Designing a minibinder against a Streptomyces DUF6415 protein

The target is a DUF6415 family natural product biosynthesis protein from Streptomyces.

Target sequence: MSDTREMASGTAPLDLATMREAVDRLLDPDAVPDALPPVREELVTLTLQIRGHLQLILSELEQSIGRLQPGSVCRYTLRQCLWEAHSRLEAQPSSRYGGEVGHARRLARVLRALCEHYEQMAQPPS

Starting binder sequence: DELIKEVKEVLSKEDIKDLKRNREALEKKLKKGDFEAFLEYLNNEGYVRLFGVFSYVYYKYGPRALVEVFEELLKIR

The two are predicted to dock like this:
Amino acid sequence: MSDTREMASGTAPLDLATMREAVDRLLDPDAVPDALPPVREELVTLTLQIRGHLQLILSELEQSIGRLQPGSVCRYTLRQCLWEAHSRLEAQPSSRYGGEVGHARRLARVLRALCEHYEQMAQPPS
Amino acid sequence: DELIKEVKEVLSKEDIKDLKRNREALEKKLKKGDFEAFLEYLNNEGYVRLFGVFSYVYYKYGPRALVEVFEELLKIR
């Protein structure tokens, strides 16, 4: 229930490994070999987990975007990813666009993108 | 070019794989000179980082730069 929450609040880095595990369940066939999308109950659980991860990483990145150089590719791209994440959190599943599975995968893609931004911002510049 | 180096630092290996999976559809839009369709395709398909990078390139440096960046990124494994 509280593994990511039991980290010391305010000082602990985000647990990207846990976030990426949830993403990989939806996006990486090798993470679930030969498997079709998760069954409905597992899909609901994964979707809730990814939404929670998005809320957490969005909070961190929105506080950190000001550290990026104005006019840089990284800052521009992060701003676009933040906007898209908010949009997808508000969106509803659509039967025309893959239903609940399609919705979960769109959330997972934006979470993957935010994880990449978070990791890149944690590394020293080359 | 500094732009291409910066773009390569932002995009991950997964972003490059996504780009290559969509190469033919994206190339068709570029051959028609329909750069807005190129960007709209990336946005509609949910490739958020590619959309952000190519939007940046297109609006800041123009369509020639977009094509050059696209072609350079396709050369990456």
């Amino acid at each position: 229930m509280s593994d990511t929450r039991e980290m010391a609040s305010g000082t602990a880095p985000l647990d990207l490994a846990t976030m990426r595990e949830a993403v990989d369940r939806l996006l990486d066939p090798d993470a679930v070999p030969d498997a079709l999308p998760p069954v409905r109950e597992e899909l609901v659980t994964l979707t809730l987990q990814i939404r929670g991860h998005l809320q957490l990483i969005l909070s961190e990145l929105e506080q950190s975007i000001g550290r990026l150089q104005p006019g840089s590719v990284c800052r521009y791209t992060l701003r676009q990813c933040l906007w898209e994440a908010h949009s997808r959190l508000e969106a509803q599943p659509s039967s025309r666009y893959g239903g609940e599975v399609g919705h979960a995968r769109r959330l997972a893609r934006v979470l993957r993108a935010l994880c990449e931004h978070y990791e890149q911002m944690a590394q020293p510049p080359s | 070019d500094e732009l291409i180096k910066e773009v390569k630092e932002v995009l991950s290996k997964e972003d490059i794989k996504d780009l290559k999976r969509n190469r033919e559809a994206l190339e068709k839009k570029l051959k028609k000179g329909d750069f807005e369709a190129f960007l709209e395709y990336l946005n509609n398909e949910g490739y958020v980082r590619l959309f952000g990078v190519f939007s940046y390139v297109y609006y800041k440096y123009g369509p020639r730069a977009l094509v050059e960046v696209f072609e350079e990124l396709l050369k990456i494994r």

Every structure and binding effect described here comes from computation, and none has been measured.

1. Binder Y56, on helix 4, lies against target S72, V73 and Y76 and hydrogen-bonds to the backbone of G71. If you try Y56F, what do you anticipate for binding? Essentially no predicted change, so the starting design remains the current lead. F56 touches the same target residues without the hydrogen bond, which suggests that the tyrosine hydroxyl contributes little.

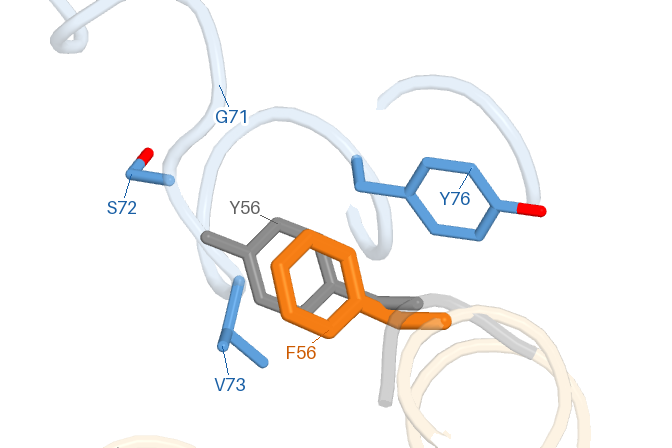
Y56F is shown with the old side chain in gray, the new one in orange, and target G71, S72, V73 and Y76 in blue. The close-ups each come from a single predicted structure, whose polar contacts are dashed; the text goes by what most predictions agree on, which may be fewer bonds.

2. Is there any binding penalty from Y56A, which cuts that same tyrosine, beside target G71, S72, V73 and Y76, back to a methyl group? Yes, a large predicted penalty, and Y56 stays. The complex cannot be modelled reliably, so there are no new contacts to read. Since phenylalanine is tolerated, the missing ring is the likely cause.

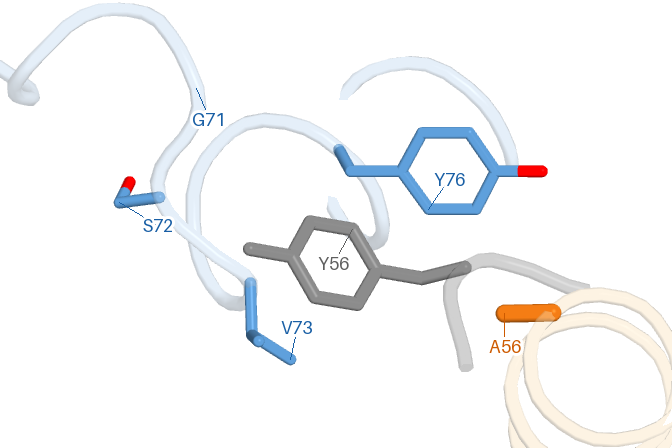
Y56A is shown with target G71, S72, V73 and Y76.

3. Binder R49, also on helix 4, rests on target T77 and A113 and hydrogen-bonds to H117. Is R49L an upgrade? Yes, a predicted upgrade, and it becomes the current lead. L49 packs against T77, A113 and H117, while binder D15 gains a salt bridge to target R112. The methyl groups of threonine and alanine probably suit leucine better than a long, charged side chain that is costly to shield from water.

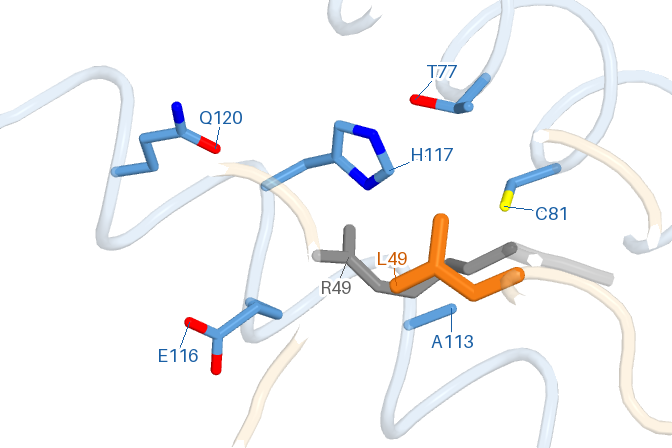
R49L is shown with target T77, C81, A113, E116, H117 and Q120.

4. On helix 3, binder E45 only grazes target R106 and R109. What would you expect from E45D, which keeps the charge on a shorter side chain? A decline in predicted binding, so E45 stays. The D45 backbone hydrogen-bonds to R109, and binder E6 picks up target S72. However, binder N44 loses its backbone hydrogen bond to R106, and binder Y47 comes away from R109. The shorter residue seems to unsettle its neighbours.

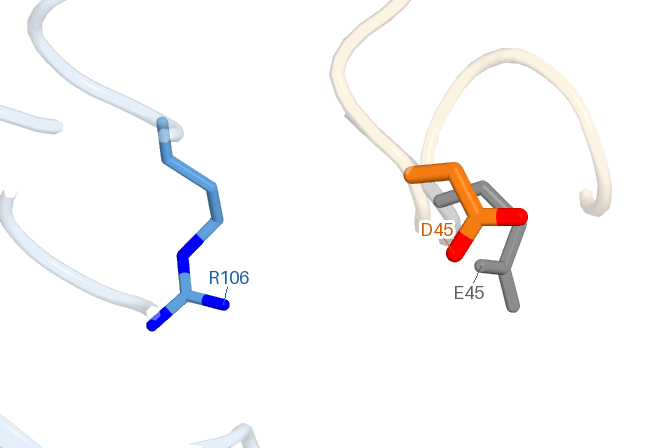
E45D is shown with target R106.

5. Binder G46 sits in the loop between helices 3 and 4, just brushing target R106 and R109. Does G46Y carry a binding penalty? Yes, the prediction is a penalty, and glycine stays. Y46 leans on target R88 and R106, and binder V7 gains contact with target V73, but backbone hydrogen bonds from binder E9 to target Q120 and binder N44 to target R106 disappear. A bulky ring may force a rearrangement where glycine lets the loop turn freely.

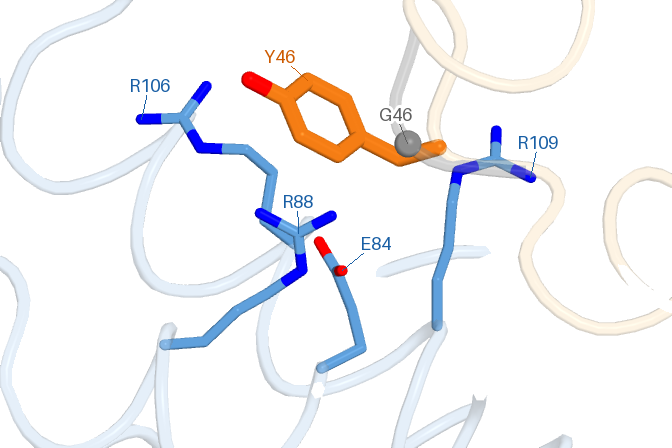
G46Y is shown with target E84, R88, R106 and R109.

6. On helix 1, binder E6 sits against target V73 and hydrogen-bonds to its backbone. Does E6W count as an upgrade? No, it is a severe predicted downgrade and is dropped. No dependable binding arrangement emerges, so contacts cannot explain the result. Tryptophan may simply be too large here, and it cannot accept a hydrogen bond as glutamate does.

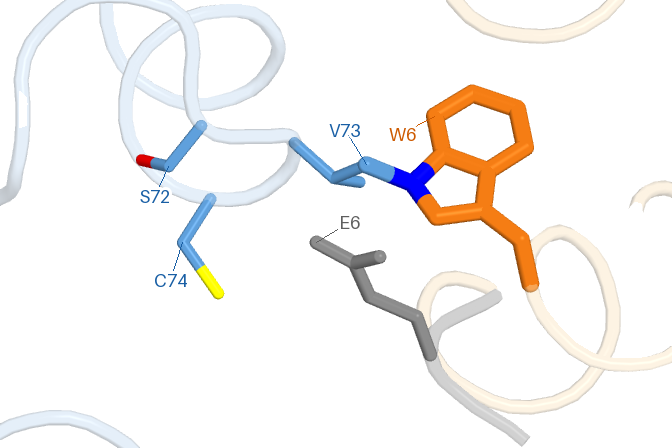
E6W is shown with target S72, V73 and C74.

7. Binder E14, on helix 2, lies against target R112. If you remove its charge with E14Q, what happens to binding? It is predicted to decline, so E14 stays. Q14 still touches R112, and binder E45 even gains a backbone hydrogen bond to target R109. The contacts do not account for the loss, though weaker electrostatic attraction to R112 is plausible.

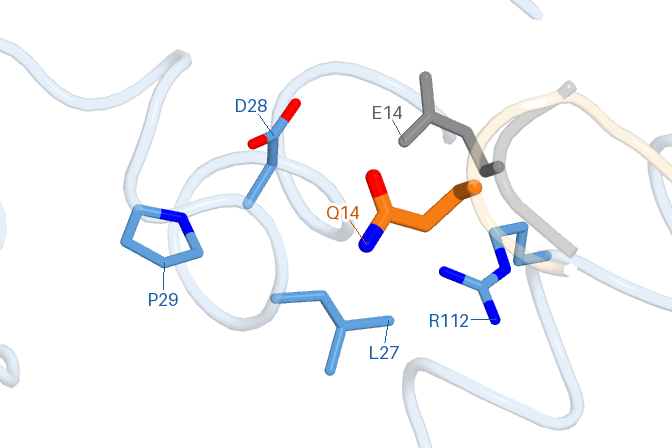
E14Q is shown with target L27, D28, P29 and R112.

8. At the start of helix 4, binder V48 nestles against target C81, E84 and V110. Any binding penalty from V48P? None; the prediction is a bonus, and V48P joins R49L in the current lead. P48 touches target E84, R109 and V110. New backbone hydrogen bonds run from binder N43 to target R88 and from binder E45 and G46 to R109, while binder S12 loses its packing with target E116 and binder N44 its bond to target R106. Proline often fits a helix's first turn, and its rigidity probably steadies the preceding loop against these arginines.

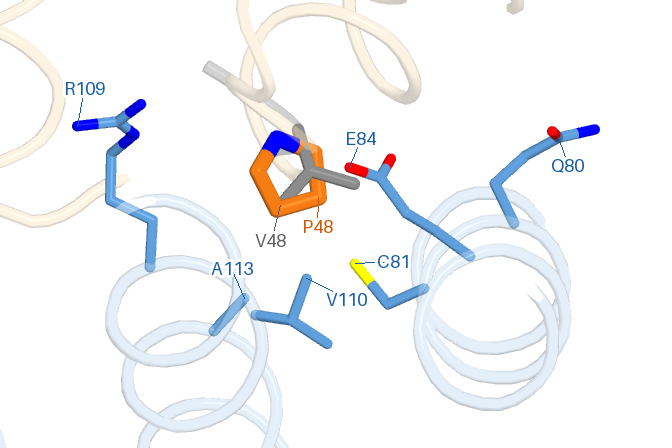
V48P is shown with target Q80, C81, E84, R109, V110 and A113.

9. Binder E45 now rests on target Y97 and hydrogen-bonds through its backbone to target R109. Is E45D an upgrade in this setting? No, it is a large predicted downgrade, and E45 stays again. D45 keeps the backbone bond but loses Y97. With the charge unchanged, the likely problem is that aspartate is too short to reach the ring.

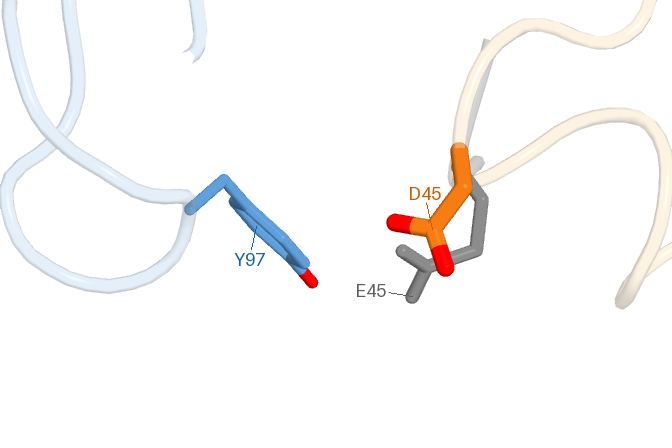
E45D is shown with target Y97.

10. Binder P48 sits against target E84, R109 and V110. What outcome would you anticipate from P48R? A steep decline in predicted binding, so proline stays. R48 forms a salt bridge with E84 and still touches V110, but it leaves R109, and the backbone bonds from binder N43 to target R88 and binder G46 to R109 vanish. The new charge pair apparently cannot make up for a less well positioned loop.

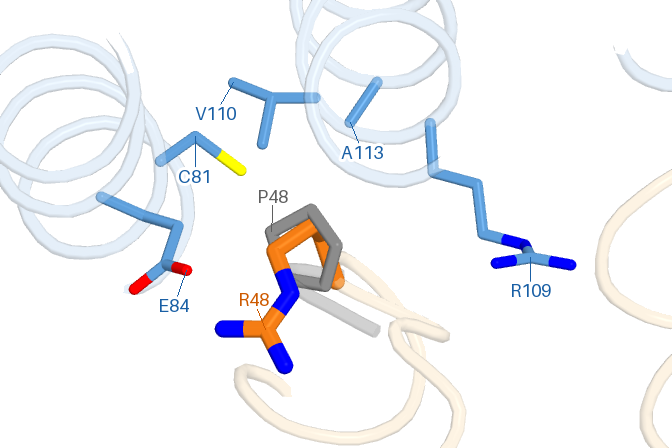
P48R is shown with target C81, E84, R109, V110 and A113.

11. Is there a binding cost to P48A, which puts a small, helix-friendly residue where proline meets target E84, R109 and V110? Yes, a heavy predicted cost, and the current lead stands. Of those partners, A48 keeps only V110. Binder G46 also loses its backbone bond to R109, and binder L49 loses target C81. Alanine probably supplies neither proline's contact surface nor its backbone restraint.

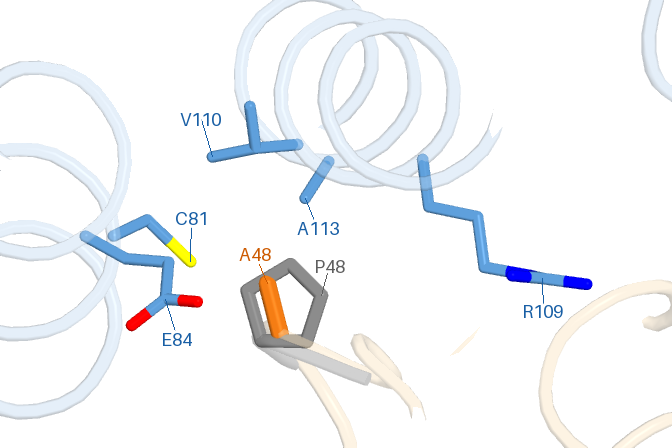
P48A is shown with target C81, E84, R109, V110 and A113.

12. Is P48Y an upgrade, with an aromatic ring replacing the proline that faces target E84, R109 and V110? No, it is a major predicted downgrade and is set aside. Y48 keeps those partners, and binder L49 gains target E116. Yet binder E9 and N43 lose their backbone bonds to target Q120 and R88, and binder D15 loses its salt bridge to target R112. The bulk may shift the whole binder, so preserving local contacts is not enough.

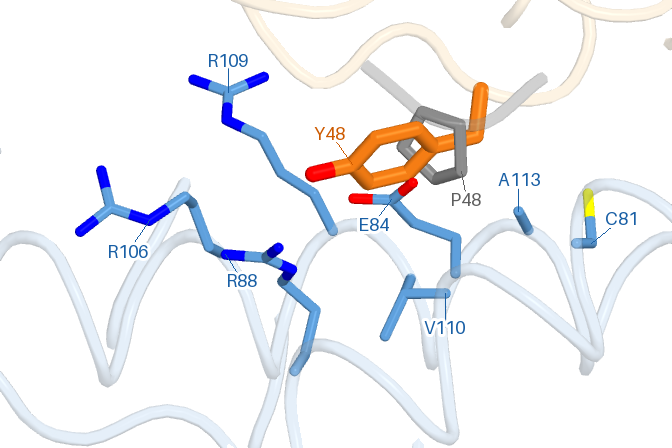
P48Y is shown with target C81, E84, R88, R106, R109, V110 and A113.

13. Binder L3, on helix 1, makes only glancing contact with target V73. If you try L3V, what do you expect for binding? Essentially no change is predicted, and L3 stays. V3 skims V73 just as lightly, which suggests that this position is too peripheral for a modest change in size to matter.

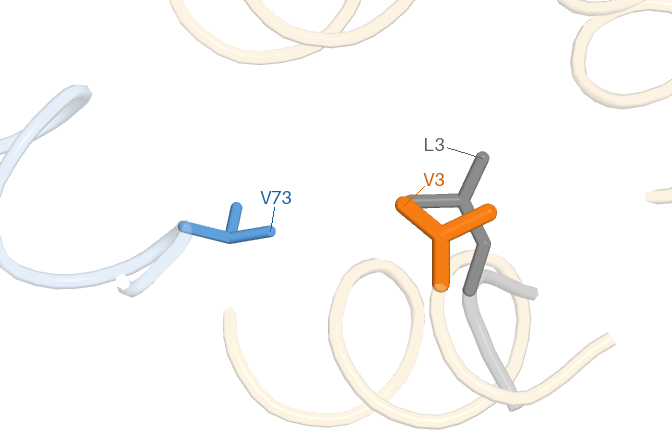
L3V is shown with target V73.

14. Further along helix 1, binder E9 hydrogen-bonds through its backbone to target Q120. Any binding penalty from E9D? None is predicted, and no bonus either, so E9 stays. D9 makes the same bond. Shortening this glutamate is probably harmless because the contact belongs to the main chain, whereas binder E45 also seems to need its reach.

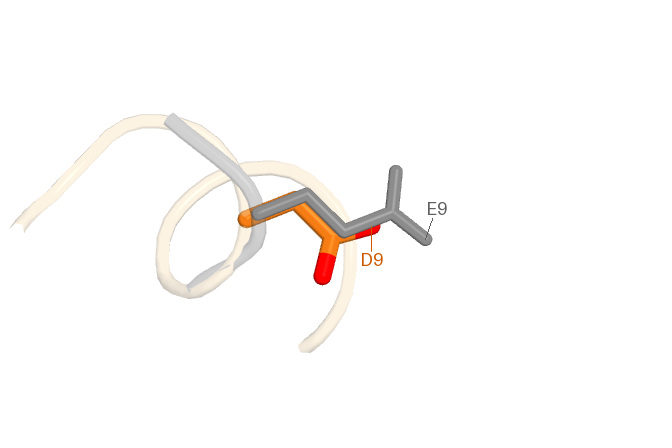
E9D is shown with no target residue near enough to be drawn.

15. Binder F51, on helix 4, scarcely reaches target Q80. Is F51R an upgrade? Yes, a predicted upgrade, and the current lead now carries V48P+R49L+F51R. R51 hydrogen-bonds to the side chain and backbone of Q80, lies against target W83 and forms a salt bridge with target E84. Binder N44 and S55 gain hydrogen bonds to target Y97 and Y76 respectively, although binder L49 loses target C81. Arginine's length and charge appear to suit this polar, aromatic and acidic patch, and from here it reaches E84 without sacrificing the proline.

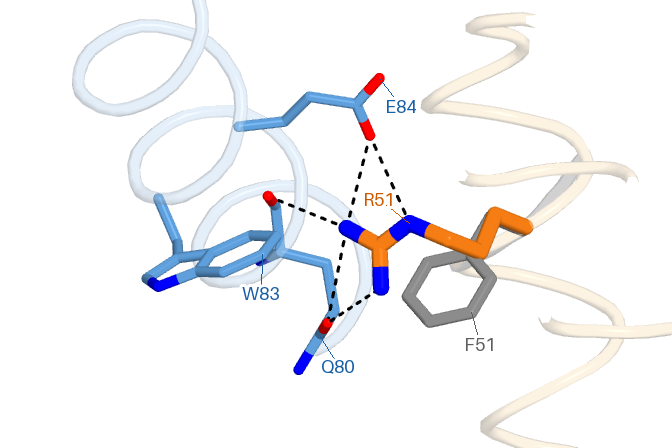
F51R is shown with target Q80, W83 and E84.

16. Binder Y56 still covers target S72, V73 and Y76 and bonds to the G71 backbone. What would Y56M do to binding? The prediction is a decline, so tyrosine stays. M56 holds V73 and Y76 but gives up G71 and S72, and binder S55 no longer packs against Y76. A flexible hydrophobic chain seems only a partial replacement for a flat ring.

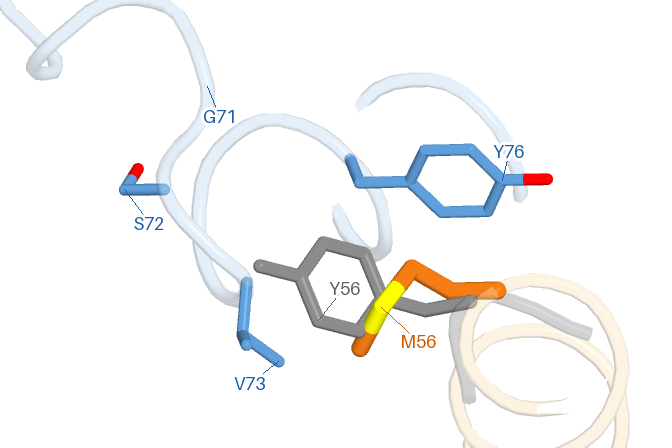
Y56M is shown with target G71, S72, V73 and Y76.

17. Does Y56F bring a binding penalty in the current lead, where the tyrosine has those same contacts with target G71, S72, V73 and Y76? Neither penalty nor bonus is predicted, and Y56 is retained. F56 loses the G71 bond but keeps S72, V73 and Y76, while binder L49 gains contact with target H117. As in the first round, the ring appears to matter more than the hydroxyl.

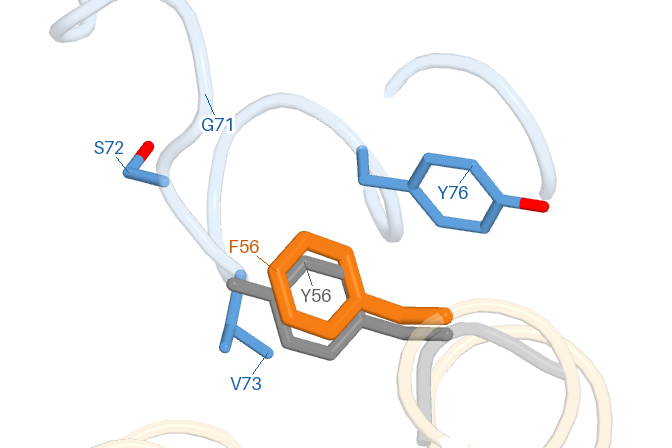
Y56F is shown with target G71, S72, V73 and Y76.

18. Binder E45 lies against target Y97, with its backbone bonded to target R109. Is E45M an upgrade? No, more of a predicted sidegrade, so E45 stays. M45 preserves both interactions, while binder L49 trades target T77 for C81 and H117. Uncharged methionine is tolerated where charged aspartate is not, so length probably matters more than charge here.

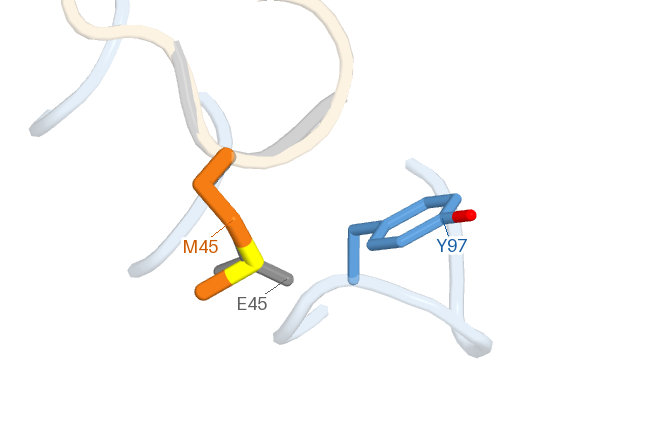
E45M is shown with target Y97.

The best design overall comes from round 15 and carries the substitutions V48P+R49L+F51R. It is predicted to bind far better than the starting design, and its interface is modelled with confidence.

Final binder sequence: DELIKEVKEVLSKEDIKDLKRNREALEKKLKKGDFEAFLEYLNNEGYPLLRGVFSYVYYKYGPRALVEVFEELLKIR

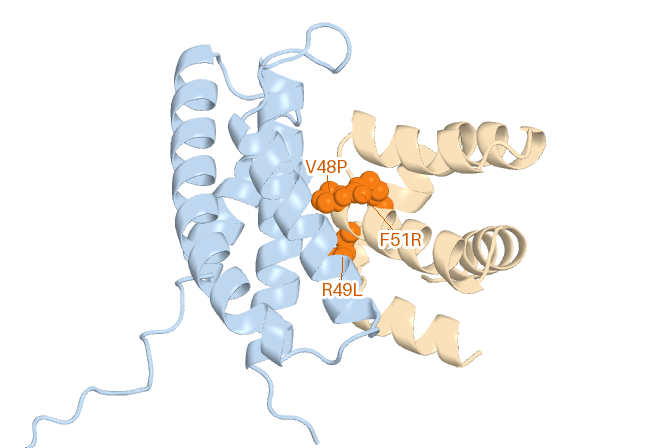
The final complex is shown with the target in pale blue, the binder in pale orange, and the side chains that differ from the start as orange spheres.

So what does this target want from a binder? On helix 4, the predictions favor proline at 48 against target E84, R109 and V110, leucine at 49 against target T77 and A113, and arginine at 51 for target Q80, W83 and E84. At binder position 56 they favor an aromatic ring, either tyrosine or phenylalanine, over target S72, V73 and Y76.

Just before that helix, they favor a backbone that can hydrogen-bond to target R88 and R109, with glycine at binder position 46 and a side chain at 45 long enough to reach target Y97. They also favor keeping acidic binder residues E14, D15 and D18 around target R112, though only E14 is tested directly, and binder E6 and V10 beside target V73, with V10 likewise untested. Binder positions 3 and 9 tolerate the conservative substitutions tried.

The predictions argue against replacing the binder's proline, removing the ring at 56, shortening 45, neutralizing 14, or placing a large aromatic residue at 6 or 46. Judge each new contact alongside what changes elsewhere, because even an added salt bridge can accompany much weaker predicted binding when nearby backbone hydrogen bonds are lost.